# Nanobody designs against Aerococcus Prp

The starting design is a nanobody modelled across a strand and neighbouring helix of the ribosomal processing cysteine protease Prp from Aerococcus.

Target: MIQAKFKCKDGSFVSMTVLGHALSGEYGHDIVCAAVSTLTFSLVNNLERLTQVAPIVDLDPDGGYLYCEIPADLDESQARIAQILFKSCYYALKDDVSASQPDYLQVSLNK

Starting design: EVQLVESGGGLVQPGGSLRLSCAASGFDLDRWGMSWVRQAPGKGLEWVADISARFGKIYYVDSVKGRFTISRDNAKKSLYLQMNSLRAEDTAVYYCARGFPRFLDELYFRHRGQGTLVTVSS

This is the structural model for those sequences.
């Protein structure tokens, strides 16, 4: 089971934690793993590309763990971009992947 | 511009110790998990140790557990690797690196230094 956990505060995204997206050899799991990895790695990389401010990022060398947090020092324009990117990733994971593959991906949003 | 400069390598006997240092500039060291990676002669890059930006997570490859210690000093913008009980198989160029997540290429390090050579030999 792949888990994507989003944290919000006061209606705004704060962070994302992704667990269990390492390849396992099981066909259905690995297809969903590839989709999740692409979407979440794109989020991390595009945050820096489009806001010019590096996010807070941790990952394990073997895969299967990714943490990404929006930094506190963004200006209003940069913060708006970061929220759009996080929201886009959240909806893609929840509505476009997990909804059709609920046995392989759980998406949660904690306040 | 992101810059990483390694130092502290050298020739050491088996069982000896070295302390590697990495000076970081051009980014906030406290925002990113940082790694030491090594490349033995004729081999690919191997991820040796990692220290997280959040939650205090530290990773070591099995071959160095109990012998190597990674640490950082965010105020000095420095990353360290204390290497004890060195073995011949630890001979490599050591790099400090800021890794990027990539699908299927977990060894991709967009930002790394020039490296420092560690030779463990009798």
């Amino acid at each position: 089971m792949i888990q994507a956990k989003f944290k919000c505060k006061d209606g705004s995204f704060v962070s994302m934690t992704v667990l269990g997206h390492a390849l396992s050899g099981e066909y259905g799991h690995d297809i969903v793993c590839a989709a999740v990895s692409t979407l979440t790695f794109s989020l991390v990389n595009n945050l820096e590309r489009l806001t010019q401010v590096a996010p807070i990022v941790d990952l394990d060398p073997d895969g299967g763990y990714l943490y990404c947090e929006i930094p506190a020092d963004l200006d209003e324009s940069q913060a708006r971009i970061a929220q759009i990117l996080f929201k886009s990733c959240y909806y893609a994971l929840k509505d476009d992947v997990s909804a059709s593959q609920p046995d392989y991906l759980q998406v949660s949003l904690n306040k | 511009e992101v810059q990483l400069v390694e130092s502290g390598g050298g020739l050491v006997q088996p069982g000896g110790s070295l302390r590697l240092s990495c000076a970081a500039s051009g980014f906030d060291l406290d925002r990113w998990g940082m790694s030491w990676v090594r490349q033995a002669p004729g081999k690919g890059l191997e991820w040796v140790a990692d220290i997280s930006a959040r939650f205090g997570k530290i990773y070591y490859v099995d071959s160095v557990k109990g012998r190597f210690t990674i640490s950082r000093d965010n105020a000095k913008k420095s990353l360290y690797l204390q290497m004890n009980s060195l073995r011949a198989e630890d001979t490599a160029v050591y790099y400090c690196a800021r890794g990027f997540p990539r699908f299927l290429d977990e060894l991709y390090f967009r930002h790394r230094g020039q490296g420092t050579l560690v030779t463990v030999s009798s």

All structures and outcomes here are model predictions, not experimental results. Numbering is sequential along each chain rather than by an antibody scheme.

In CDR1, R31 and G33 form backbone hydrogen bonds with target strand residue V57. CDR2 lies over the target's acidic D58 and D60, while CDR3 reaches its helix at A34, F41 and V44. Each design modifies the best so far, called the incumbent, and is compared with it.

## R31Y

Binder R31 hydrogen-bonds to the target backbone at A54 and V57, rests against I56 and forms a salt bridge with D73. With tyrosine here, predicted binding is reduced. The model finds no reliable pose, and losing the charge that pairs with target D73 may contribute.

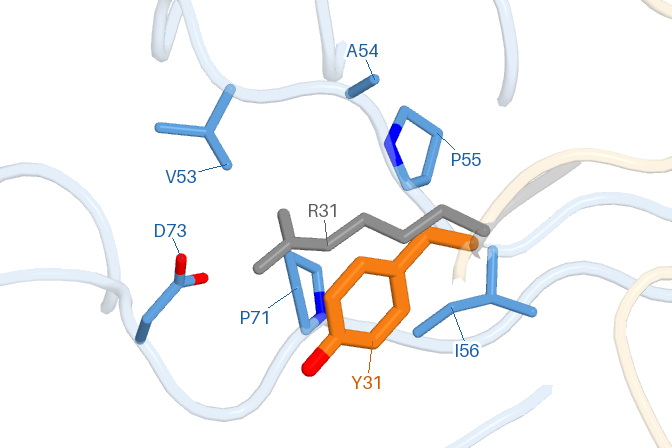
R31Y overlaid on the earlier pose, with the old side chain gray, the new one orange and target residues, including A54, I56 and D73, blue. Throughout, dashed lines are the polar contacts of just the one model drawn; some don't hold up in repeat predictions, and the text doesn't count them.

## S52R and R102L

Binder S52 sits against target D58, and binder R102 grazes target F41. The design is inferior by the score. It cannot be placed with confidence, so contacts do not reveal which change is responsible.

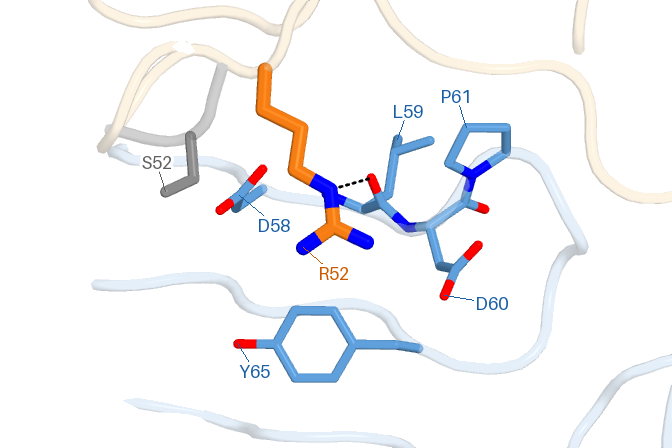
S52R beside target D58, D60 and Y65.

## F55R, F100V and D105G

Binder F55 leans on target Y67, F100 brushes target N45 and L59, and D105 has no lasting contact. Predicted binding is improved, and all three changes enter the incumbent.

The pose shifts. R55 forms salt bridges with target D58 and D60, lies against Y65 and hydrogen-bonds to the L59 backbone. V100 meets target F41, G105 stays clear, and binder R54 and K57 lose their salt bridges. Arginine plausibly suits this acidic patch, though its effect is not isolated.

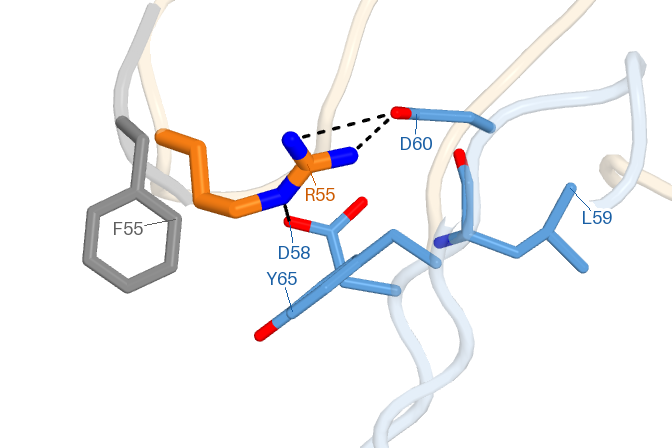
F55R with target D58, L59, D60 and Y65, the old binder overlaid on the new pose.

## S52R and R55L

Binder S52 now only skims target D58, whereas R55 engages target D58, L59, D60 and Y65. By the model, this design is less likely to bind. R52 reaches target D58 and Y65 without a salt bridge, and L55 makes no steady contact. Arginine at 52 apparently cannot stand in for arginine at 55.

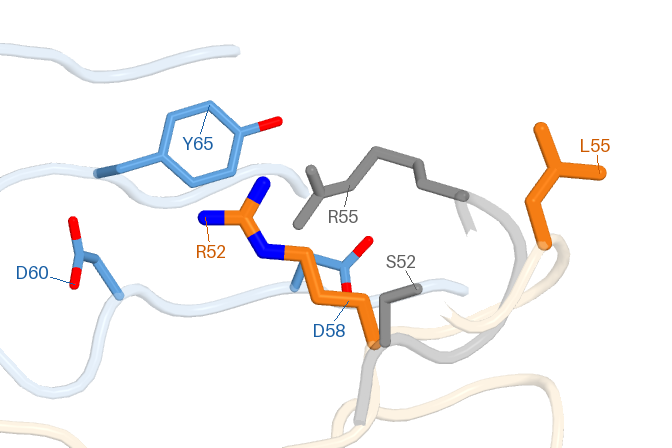
R55L and S52R near target D58, D60 and Y65, the old binder overlaid on the new pose.

## R31K, D50F and S52R

Binder R31 holds target A54, I56 and V57, while D50 touches target P61 and S52 lightly meets target D58. Predicted binding is greatly reduced. No dependable pose emerges. Larger side chains at 50 and 52 may crowd the interface, and lysine may not reproduce arginine's hydrogen bonding.

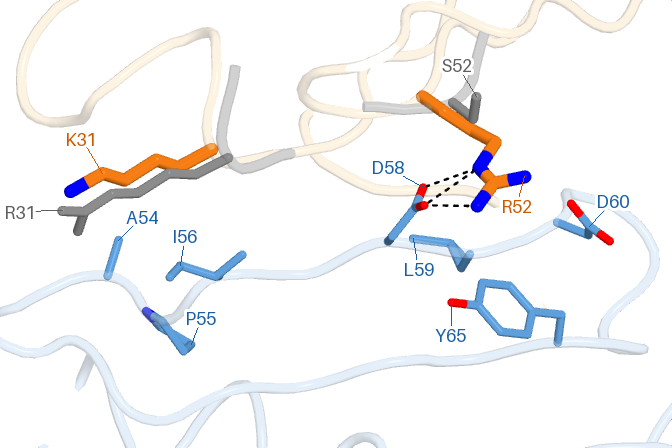
R31K and S52R with target A54, I56, D58 and D60.

## W32Y

Binder W32 lies against target V44, P55 and V57 and hydrogen-bonds to the P55 backbone. The tyrosine design is far inferior by the score. Its placement is uncertain, but the smaller, more polar side chain probably covers this hydrophobic patch less well.

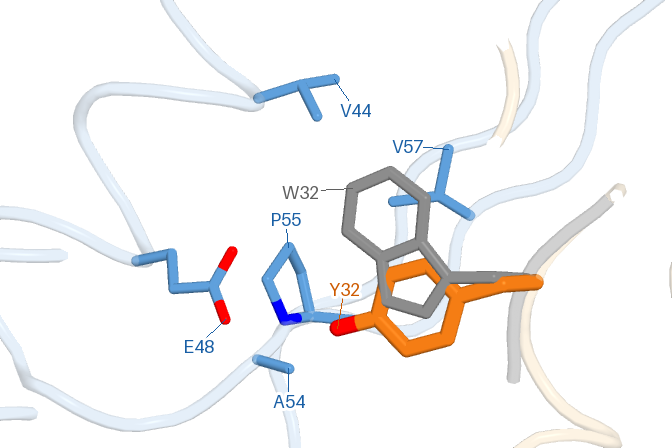
W32Y overlaid on the earlier pose, near target V44, P55 and V57.

## R31H, V100E and P101L

Binder R31 contacts target A54, I56 and V57, and both V100 and P101 touch target F41. The model rates this design much less likely to bind. It yields no trustworthy pose. Placing glutamate's charge against a hydrophobic surface is one possible cost among the three changes.

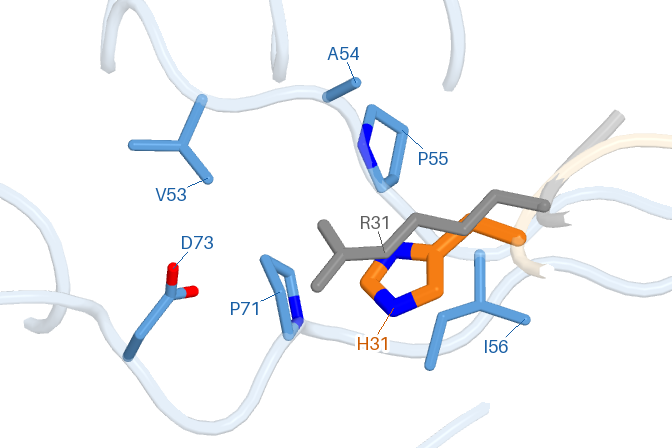
R31H beside target A54, I56 and D73.

## G33S

Binder G33, which has no side chain, pairs with target V57 through a backbone hydrogen bond. Serine is superior by the score and joins the incumbent. S33 keeps that bond and adds hydrogen bonds to target D58 and the L59 backbone. Its hydroxyl seems small enough to fit beside the strand and use polar partners that glycine cannot reach.

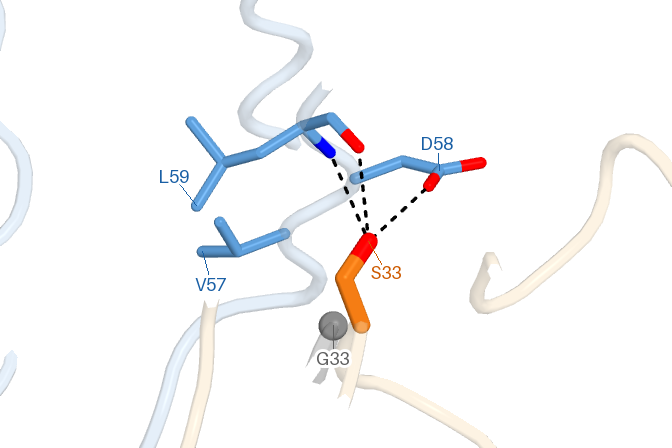
G33S alongside target V57, D58 and L59.

## W32I

Binder W32 still covers target V44, P55 and V57 and bonds to the P55 backbone. Predicted binding is reduced with isoleucine. I32 makes only glancing contact with target A54, P55 and V57, suggesting that hydrophobicity is insufficient without tryptophan's reach.

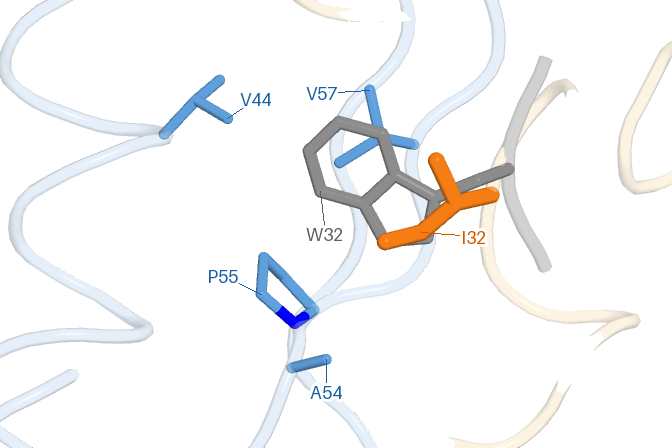
W32I with target V44, A54, P55 and V57.

## W32Y and R55K

Binder W32 spans target V44, P55 and V57, while R55 pairs with target D58 and D60. This design is inferior by the score. Y32 retains only target V57. K55 keeps target Y65 and the D60 salt bridge, but has a backbone hydrogen bond to D58 instead of a salt bridge. Either loss could matter, although both changes look conservative.

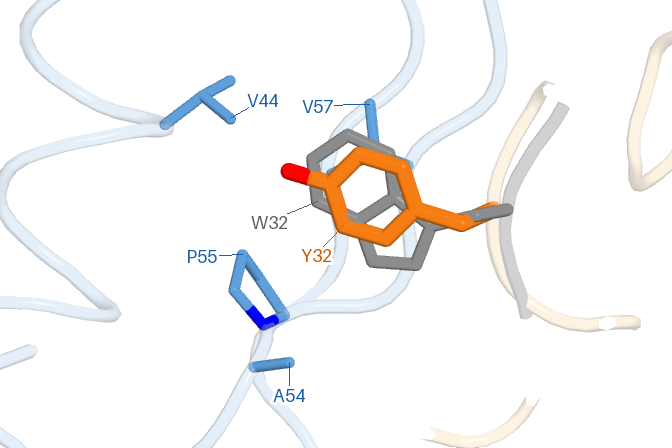
W32Y near target V44, P55 and V57.

## D50F, A53Y and R98N

Binder D50 touches target P61, A53 hydrogen-bonds through its backbone to target D58, and R98 forms a salt bridge with target E48. Predicted binding is sharply reduced. F50 contacts target L59 and P61, Y53 meets target I56, and N98 has no stable partner. The added nonpolar contact apparently cannot repay the lost polar bonds, including that from binder S33 to target L59.

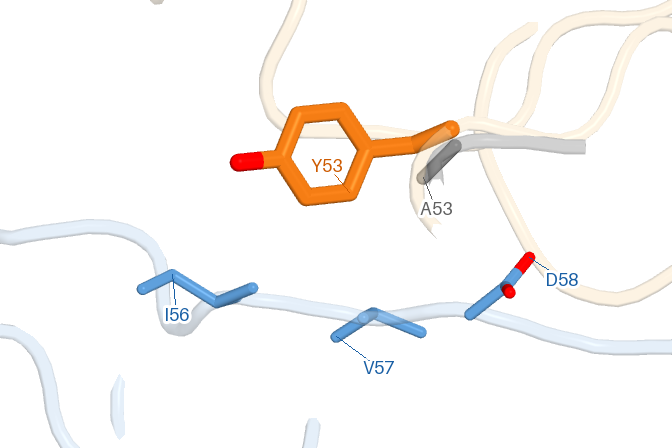
A53Y beside target I56, V57 and D58.

## R31M, S33H and R55A

Binder R31, S33 and R55 together line the target strand from I56 to D60. By the model, the design is far less likely to bind. No pose is reliable. Alanine cannot keep R55's salt bridges, and histidine may be too bulky at 33.

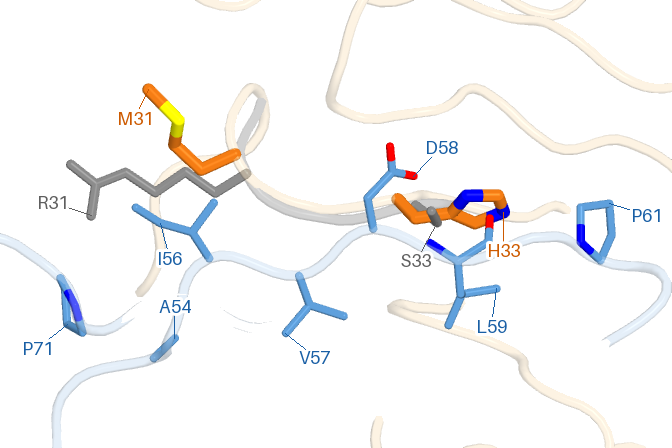
R31M and S33H with target I56, V57, D58 and L59.

## V100F and R110K

Binder V100 touches target L59 and P61. Binder R110 rests on target N45, near the similarly charged R49. Predicted binding is improved, so both changes are carried forward.

The restored F100 nestles among target F41, V44, L59 and L66, while K110 leaves target N45 but remains near R49. Binder W32 trades target P55 for L59. Better filling of the hydrophobic patch is a likely explanation, but neither change is tested alone.

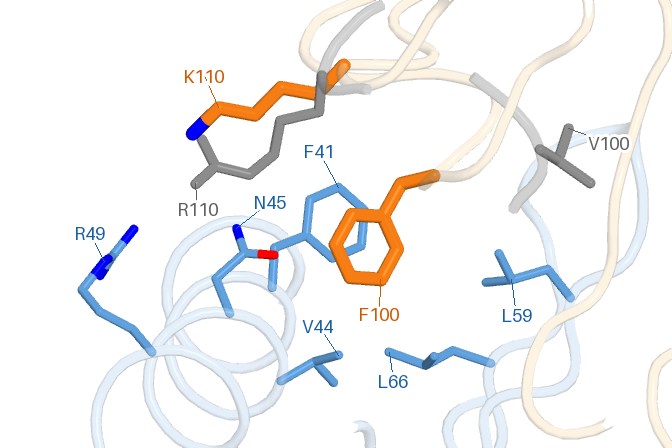
V100F and R110K with target F41, V44, R49, L59 and L66, the old binder overlaid on the new pose.

## W32Y and F100V

Binder W32 now contacts target V44, V57 and L59, and F100 covers target F41, V44, L59 and L66. By the score, the design is inferior. Y32 keeps only target V57, and V100 just brushes target L59 and P61. The smaller pair probably leaves the shared hydrophobic surface underfilled.

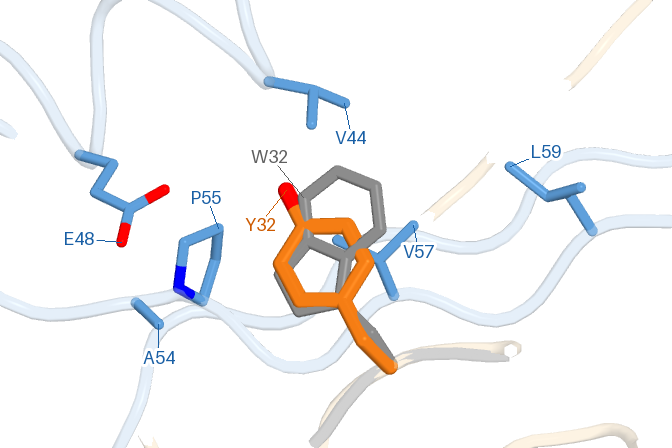
W32Y among target V44, V57 and L59.

## R102I, L104G and K110R

Binder R102 skims target F41, P61 and D62, L104 rests on target A34, and K110 lies near target R49. Predicted binding is reduced by a wide margin. I102 grazes target S37 and G104 grazes target A22, while R110 hydrogen-bonds to target N45. Losing the leucine contact, and that of binder F100 with target L66, may outweigh the new bond.

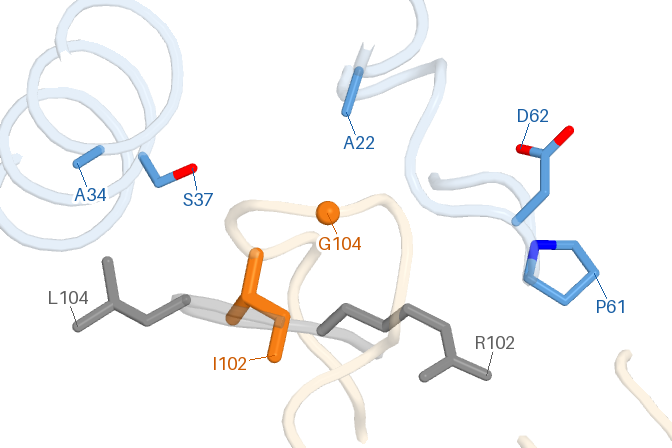
R102I and L104G near target A22, A34, S37 and P61.

## F100V, R102K and F103Y

Binder F100 fills the patch around target V44 and L66, R102 lightly touches target F41, P61 and D62, and F103 lies on target S37, T38 and F41. The model finds this design much less likely to bind. K102 settles against target P61, but V100 and Y103 make only faint contacts. Loss of aromatic packing along the helix is a plausible cause.

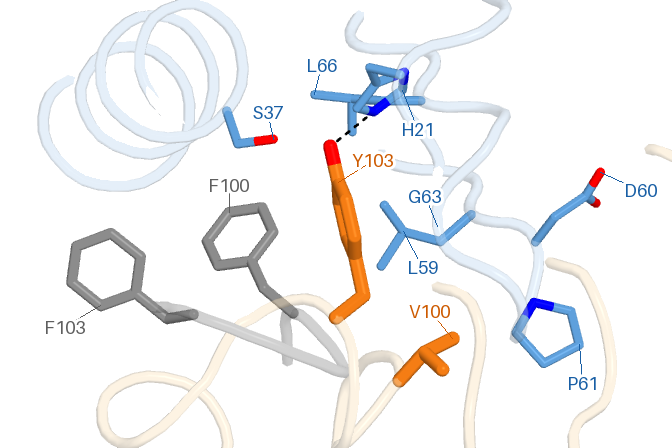
F103Y and F100V with target H21, S37, L59 and P61, the old binder overlaid on the new pose.

## The final design and what the target wants

The best design is the incumbent formed by V100F and R110K. Far superior to the start by the score, it differs from it by G33S, F55R, D105G and R110K.

Final design: EVQLVESGGGLVQPGGSLRLSCAASGFDLDRWSMSWVRQAPGKGLEWVADISARRGKIYYVDSVKGRFTISRDNAKKSLYLQMNSLRAEDTAVYYCARGFPRFLGELYFKHRGQGTLVTVSS

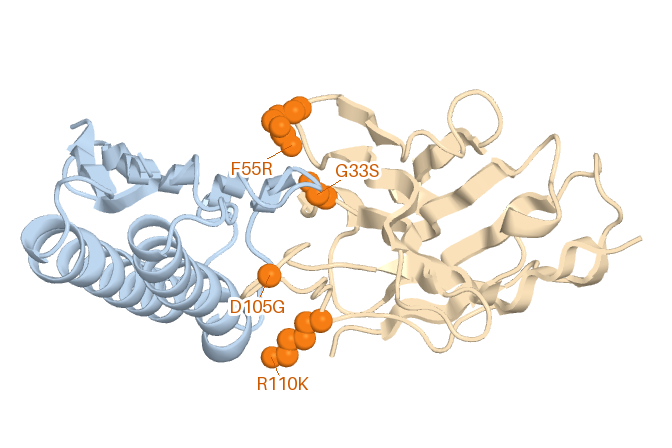
The final complex, with the target pale blue, the binder pale orange and side chains that differ from the start as orange spheres.

The predictions favor a binder that hydrogen-bonds along the target strand and covers the hydrophobic surface between strand and helix. Single changes support arginine at binder position 31, tryptophan at 32 and a small hydrogen-bonding serine at 33.

Evidence from combined changes is less direct. It favors binder R55 against target D58 and D60, R98 opposite target E48, and hydrophobic F100, F103 and L104 along the helix. The separate effects of D105G and R110K remain unknown.

The predictions disfavor shrinking W32, removing the positive charge at 55, and adding bulk at binder positions 50, 52 or 53, though the last two appear only alongside other changes.